How does a small protein hold on to a surface whose most prominent side chains are long, flexible and charged? Arginine offers a positive tip for salt bridges and hydrogen bonds, and a greasy stem to lean against, but water competes for the tip and the stem rarely stays still. The site here mixes arginines with acidic and hydrophobic residues, on a helix-hairpin-helix DNA-binding motif class 1 domain-containing protein from Bacteria division TA06.

Target sequence: MVGVRQGRGAAGSIRPAETSNEVEEGECVDINEASEGQLEKLPGIGPVIASRIIAYRDEVGPFSSPDDLLRIRGIGPETLGRIRPHVRCGAREGIE

Starting binder, an 86-residue miniprotein: PSELMRRVMRYLREFEERFREELEREPELAKKLDSENEIFGMANEAVYRRAREEGISEEEVDRNVAAVYRLIDPVARELLRLVRAQ

Predicted structure:
């Protein structure tokens, strides 16, 4: 949350943020590596849906593209359209 | 298979039958359904809905979700094949 810079009215800690938990423009969430909290910042993604996303990637396998999110209950085409600009898939969930 | 997985298998057979019937009745749906991920999502939604109708909580389904996804995967693939054969 607090980003790369501190103490300058930057990166959210000093500046008023929007009241939503949505990801800001210009930030992309890697759905194969993101924490539950990071996923919850996506529009339309609450705690339950975030848990399903994590369960899918942990127990089935990494997402190959953002379109694979349609497999997650609670994410339909409209919701996917809202979150697509804010997400990406790393090549695969790397175990490093 | 577990009791839940036997029920999920039945829900998925019901879903397949309805999907085939709707596709035959309205072939134009093929254009909207030419996506394995969307068919997968529809099947998944049907599982949760049918589970709720039988008194199985979403939490119980979620606790077994990897096994559910593995059952849905071949169903979605087969139905996509049928869509593309239209």
């Amino acid at each position: 949350m607090v980003g790369v810079r501190q103490g300058r009215g930057a990166a959210g800690s000093i500046r008023p943020a929007e009241t939503s938990n949505e990801v800001e423009e210009g930030e992309c969430v890697d759905i194969n590596e993101a924490s539950e909290g990071q996923l919850e910042k996506l529009p339309g993604i609450g705690p339950v849906i975030a848990s399903r996303i994590i369960a899918y990637r942990d127990e089935v396998g990494p997402f190959s593209s953002p379109d694979d999110l349609l497999r997650i209950r609670g994410i339909g085409p409209e919701t996917l359209g809202r979150i697509r600009p804010h997400v990406r898939c790393g090549a695969r969930e790397g175990i490093e | 298979p577990s009791e839940l997985m036997r029920r999920v298998m039945r829900y998925l057979r019901e879903f397949e039958e309805r999907f085939r019937e709707e596709l035959e009745r309205e072939p134009e749906l093929a254009k909207k359904l030419d996506s394995e991920n969307e068919i997968f999502g529809m099947a998944n939604e049907a599982v949760y809905r049918r589970a709720r109708e039988e008194g199985i909580s979403e939490e119980e389904v979620d606790r077994n979700v990897a096994a559910v996804y593995r059952l849905i995967d071949p169903v979605a693939r087969e139905l996509l094949r049928l869509v593309r054969a239209q």

Every structure and binding effect described here is predicted by computation, with nothing measured.

The binder meets the target with helices 3 and 4, which face the target's helical R52, Y56, E59, V60, D67, D68, L70 and R71, along with R73 in a loop. Each round alters the working design, the best so far, and is compared with it.

Round 1: what does E45K do?

Result: a large predicted loss. The binder's E45, on helix 3, lies against target R73 and forms a salt bridge with it. Lysine turns that attraction into likely repulsion, and the variant has no reliable binding pose.

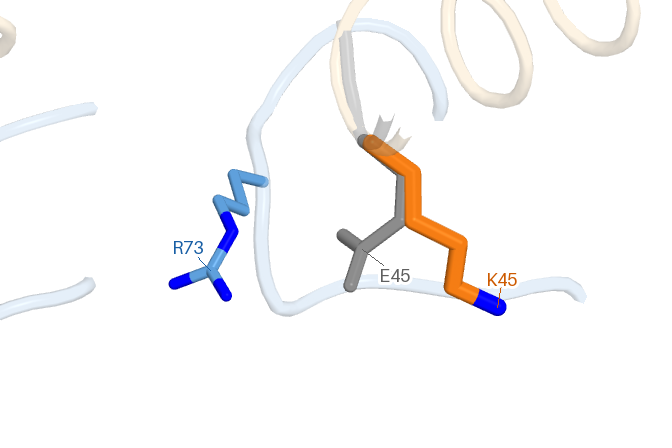
E45K beside target R73, overlaid on the earlier pose, with the old side chain gray, the new one orange and target residues blue. Only one of the repeated predictions is pictured each time, with dashes for its possible hydrogen bonds; the description keeps to bonds found in a majority of the models.

Round 2: how does E58Y fare?

Result: the modelled interface deteriorates. From helix 4, the binder's E58 bridges to target R52 and R73. Tyrosine can stack against arginine but has no negative charge to offer, a plausible reason for the setback. Its own contacts are unknown, since the complex cannot be placed with confidence.

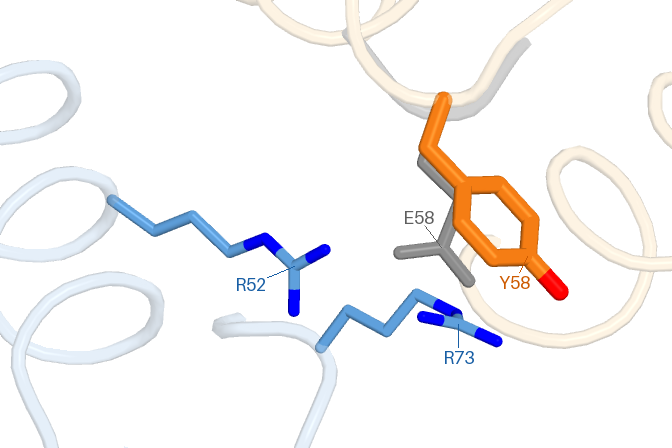
E58Y with target R52 and R73, overlaid on the earlier pose.

Round 3: what comes of Y48L?

Result: a predicted loss. The binder's Y48, on helix 3, rests against target R73. Leucine stays hydrophobic but lacks the flat aromatic face that suits arginine, which may be why no dependable pose emerges.

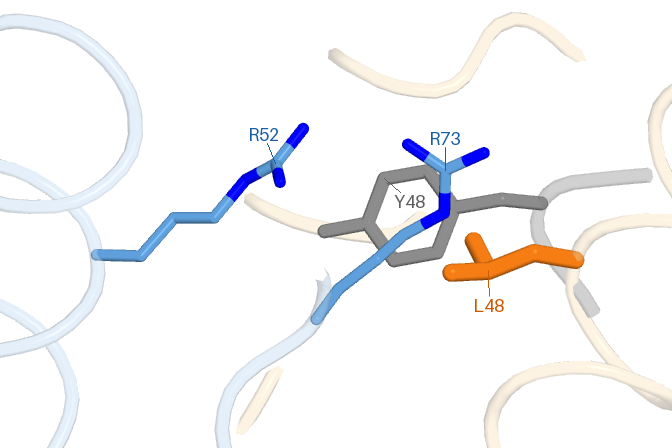
Y48L with target R52 and R73.

Round 4: what about E45R?

Result: the modelled interface deteriorates sharply. The acid that paired with target R73 becomes another arginine, and the binding pose turns uncertain. Together with the lysine variant, this suggests that positive charge is unwelcome at binder position 45.

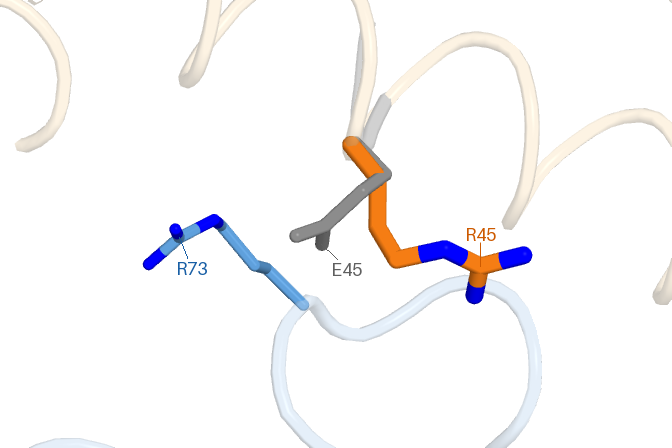
E45R and target R73, overlaid on the earlier pose.

Round 5: what happens with N44F?

Result: a large predicted loss. The binder's N44, on helix 3, hydrogen-bonds to the backbone of target R71. Phenylalanine cannot make that bond and needs more room. Either could account for the lack of a trustworthy pose.

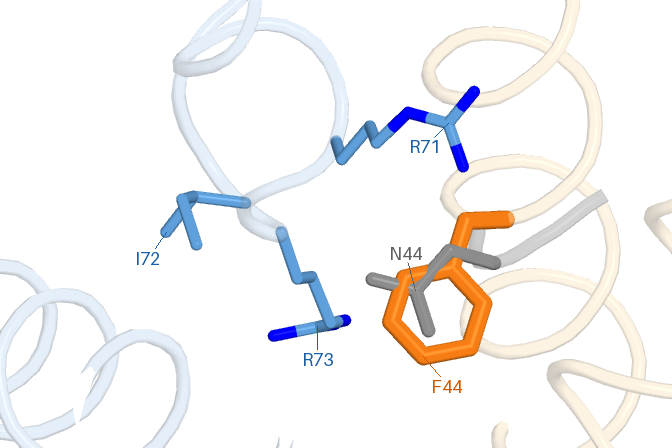
N44F near target R71, I72 and R73.

Round 6: how does E22R fare?

Result: a predicted gain. Binder position 22, on helix 1, has no lasting contact with the target as either glutamate or arginine. Elsewhere, the binder's E45 stops packing against target R73. The contacts do not explain the improvement. E22R joins the working design.

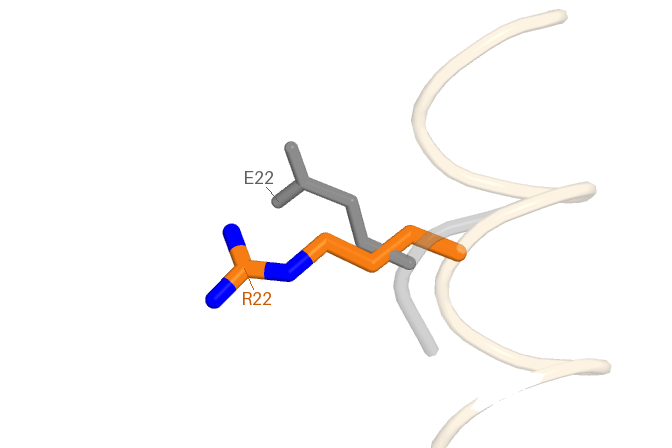
E22R, with no target residue near enough to draw.

Round 7: what does Y69E do?

Result: the modelled interface deteriorates badly. The binder's Y69, on helix 4, covers target Y56 and V60. Glutamate trades the ring for a charge, probably a poor match for those hydrophobic neighbours, and the pose is no longer dependable.

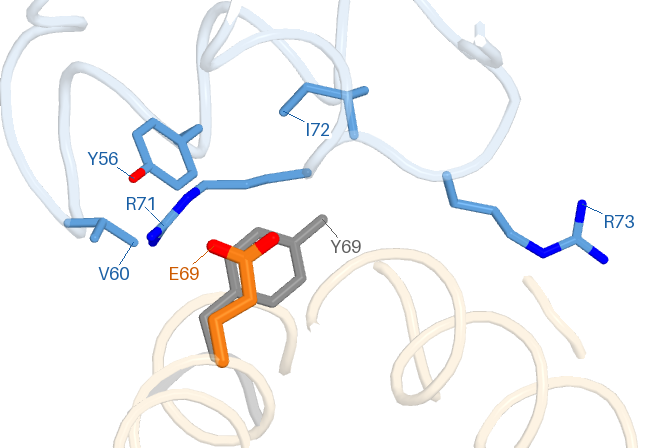
Y69E with target Y56, V60, R71, I72 and R73, overlaid on the earlier pose.

Round 8: what do N37V, N44S and Y69F do together?

Result: a large predicted loss, with no reliable pose. The binder's N37, on helix 3, hydrogen-bonds to target D68, R71 and the backbone of D67, while nestling against L70 and R71. Valine's side chain cannot form hydrogen bonds. Serine at 44 may be too short to reach the target backbone, and phenylalanine at 69 keeps the ring but drops the hydroxyl. The blame cannot be assigned to any one swap.

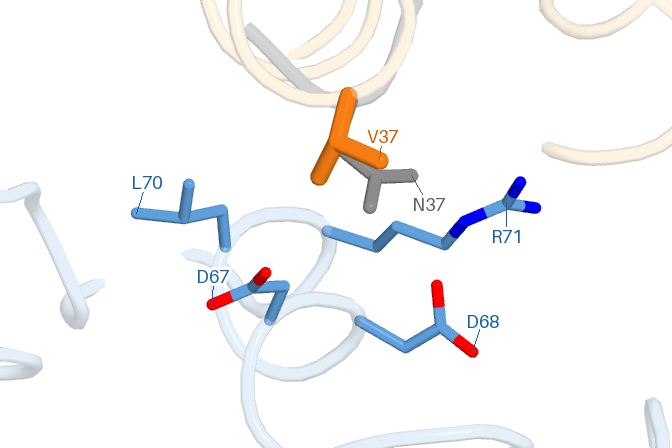
N37V among target D67, D68, L70 and R71.

Round 9: what comes of F40E?

Result: the modelled interface deteriorates sharply. The binder's F40, on helix 3, lies against target R71. Glutamate could in principle pair with that arginine, yet no convincing pose appears. This position seems to need a broad nonpolar surface more than an opposite charge.

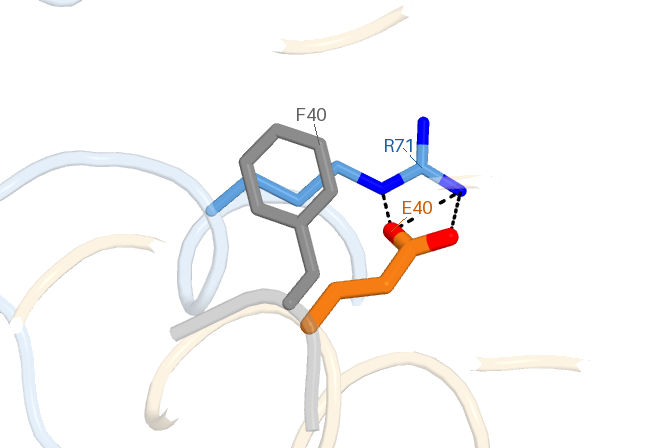
F40E beside target R71.

Round 10: what about N44W?

Result: a large predicted loss. Tryptophan replaces the small amide that bonds to the backbone of target R71, and the binder's placement becomes uncertain. As with phenylalanine, a bulky ring probably fits poorly so close to the target's main chain.

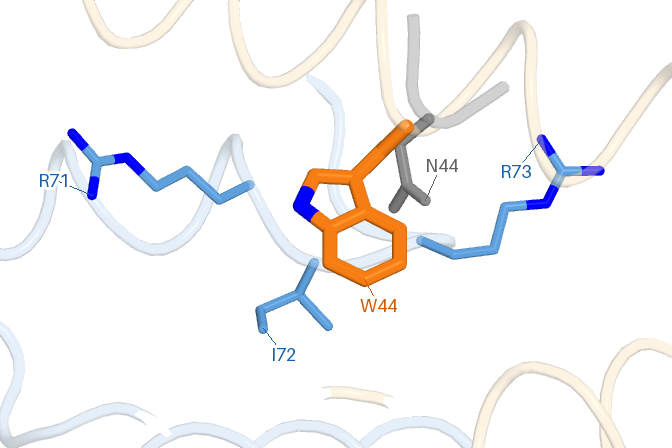
N44W near target R71, I72 and R73.

Round 11: how does F40M fare?

Result: a predicted loss. Methionine still presses against target R71, as phenylalanine did. The binder's N37 gains packing with target D68, while its D73, on helix 4, loses a salt bridge to target R71. A flexible chain may support the arginine less well than a rigid ring. The working design keeps F40.

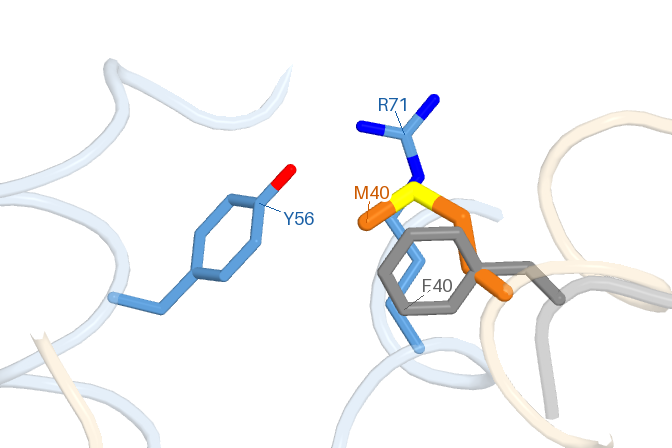
F40M with target Y56 and R71.

Round 12: what happens with E38L?

Result: the modelled interface improves. In the working design, the binder's E38, on helix 3, only grazes target L70 and P77. Leucine settles against P77, and a nonpolar side chain plausibly suits proline's ring better than an acid does. Meanwhile, binder E45 regains its packing on target R73, and binder D62, on helix 4, loses its salt bridge to target R52. E38L is carried forward.

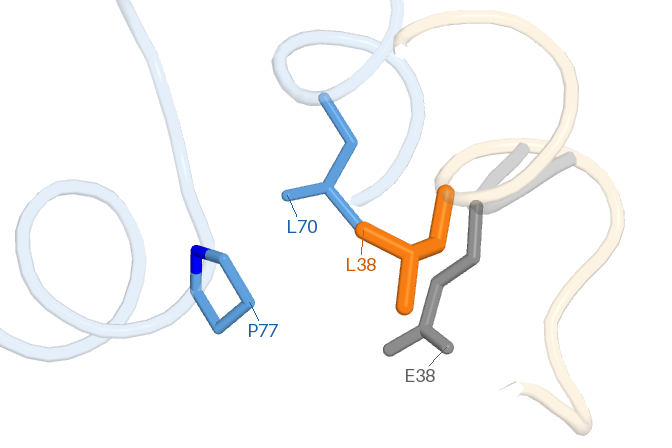
E38L with target L70 and P77.

Round 13: what do R20K, A46D and Y69H do together?

Result: a large predicted loss. Binder positions 20, on helix 1, and 46, on helix 3, make no persistent target contact before or after. Histidine at 69 keeps tyrosine's contact with target Y56 but loses V60. Salt bridges form from binder E45 to target R73 and from binder D62 to target R52, evidently without making up the difference. This round alone cannot say which swap is responsible.

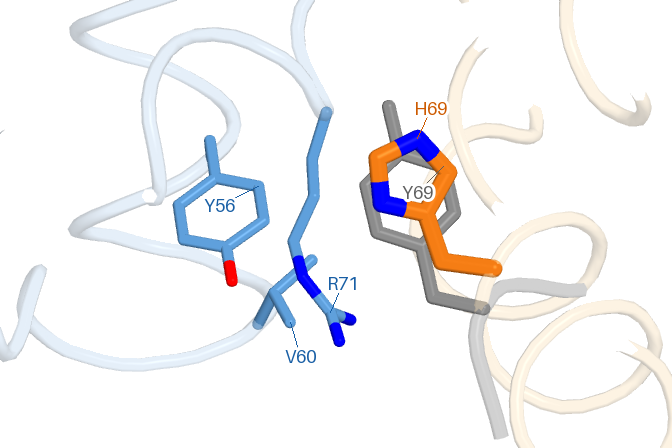
Y69H with target Y56, V60 and R71.

Round 14: what does Y69H do by itself?

Result: the modelled interface deteriorates sharply. Again histidine touches target Y56 and lets go of V60, while binder E45 gains a salt bridge to target R73. This swap is therefore enough to cause a large setback in the current working design, perhaps because the smaller, more polar ring gives up a contact without finding a replacement.

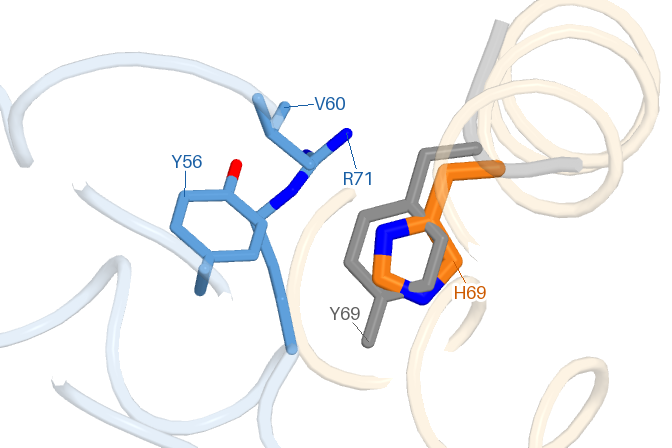
Y69H as a single swap, with target Y56, V60 and R71.

Round 15: what comes of F40W, N44D and D62K together?

Result: a large predicted loss, and the pose cannot be trusted. Tryptophan enlarges the ring against target R71. The binder's N44, which now also leans on target R73, loses the amide that can donate a hydrogen bond to the backbone of target R71. Binder D62, only brushing target E59 and R73 at this stage, becomes positive near the target's arginines. Any of these could contribute.

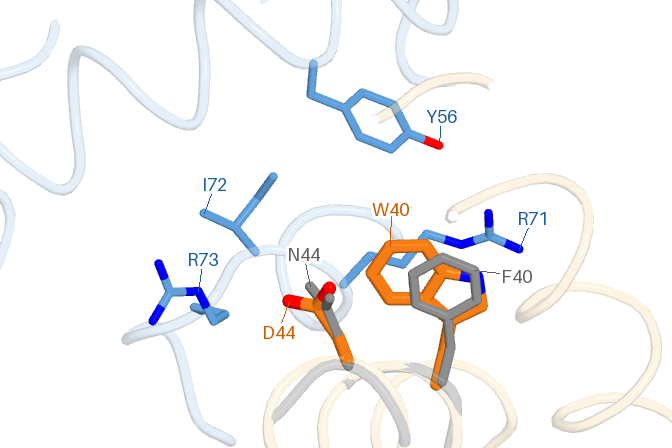
F40W and N44D with target Y56, R71, I72 and R73, overlaid on the earlier pose.

Round 16: how do R49D, Y69H and D73A fare together?

Result: a predicted gain. On helix 3, binder position 49 goes from having no steady target contact to lightly touching target R73, putting an acid near that arginine. Alanine at binder position 73 gives up the salt bridge to target R71. Histidine at 69 lies against target Y56 and R71, where tyrosine covered Y56 and V60. Binder D62 recovers its packing and salt bridge with target R52, although the binder's own R52 comes close to the like-charged target R73.

One reading is that removing the binder's D73 frees target R71 to meet the histidine, supplying the replacement contact it lacked before. Neither R49D nor D73A is tested alone, so the credit belongs to the combination. All three swaps are kept.

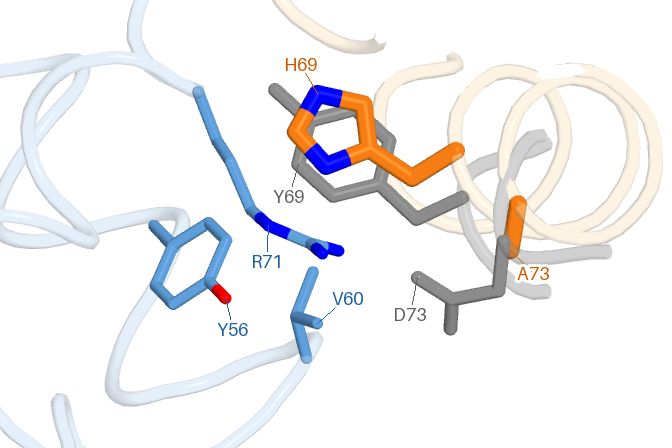
Y69H and D73A with target Y56, V60 and R71.

The best design overall carries E22R, E38L, R49D, Y69H and D73A. It shows a large predicted gain over the start, and its interface is modelled with confidence.

Final binder: PSELMRRVMRYLREFEERFRERLEREPELAKKLDSENLIFGMANEAVYDRAREEGISEEEVDRNVAAVHRLIAPVARELLRLVRAQ

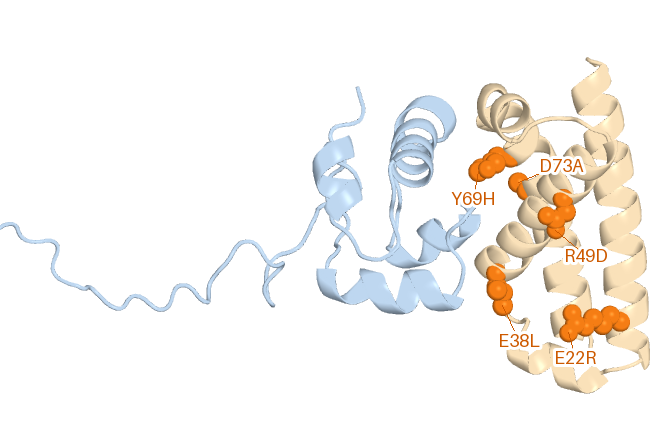
The whole final complex, with the target pale blue, the binder pale orange and side chains that differ from the start as orange spheres.

So what does this target want? The predictions favor a binder built around the target's R71 and R73. At target R71, keep binder F40 as an aromatic support and the small amide of N44 for the backbone hydrogen bond. Binder E36 adds a salt bridge and N37 a hydrogen-bond network, though neither is tested alone. At target R73 and R52, the models favor acids at binder positions 45 and 58 and the ring of Y48, with D62 also pairing with target R52.

Around these, leucine is favored over glutamate at binder position 38, although its contact with target P77 does not persist in the final model. Position 69 appears to want a ring against target Y56: tyrosine, or histidine when accompanied by R49D and D73A.

The predictions argue against positive charge at binder position 45, bulky rings at 44, an acid at 40 or 69, and giving up the ring at 40 or 48 or the acid at 58. They also favor judging swaps in context, since the same histidine features in both large predicted losses and the best design.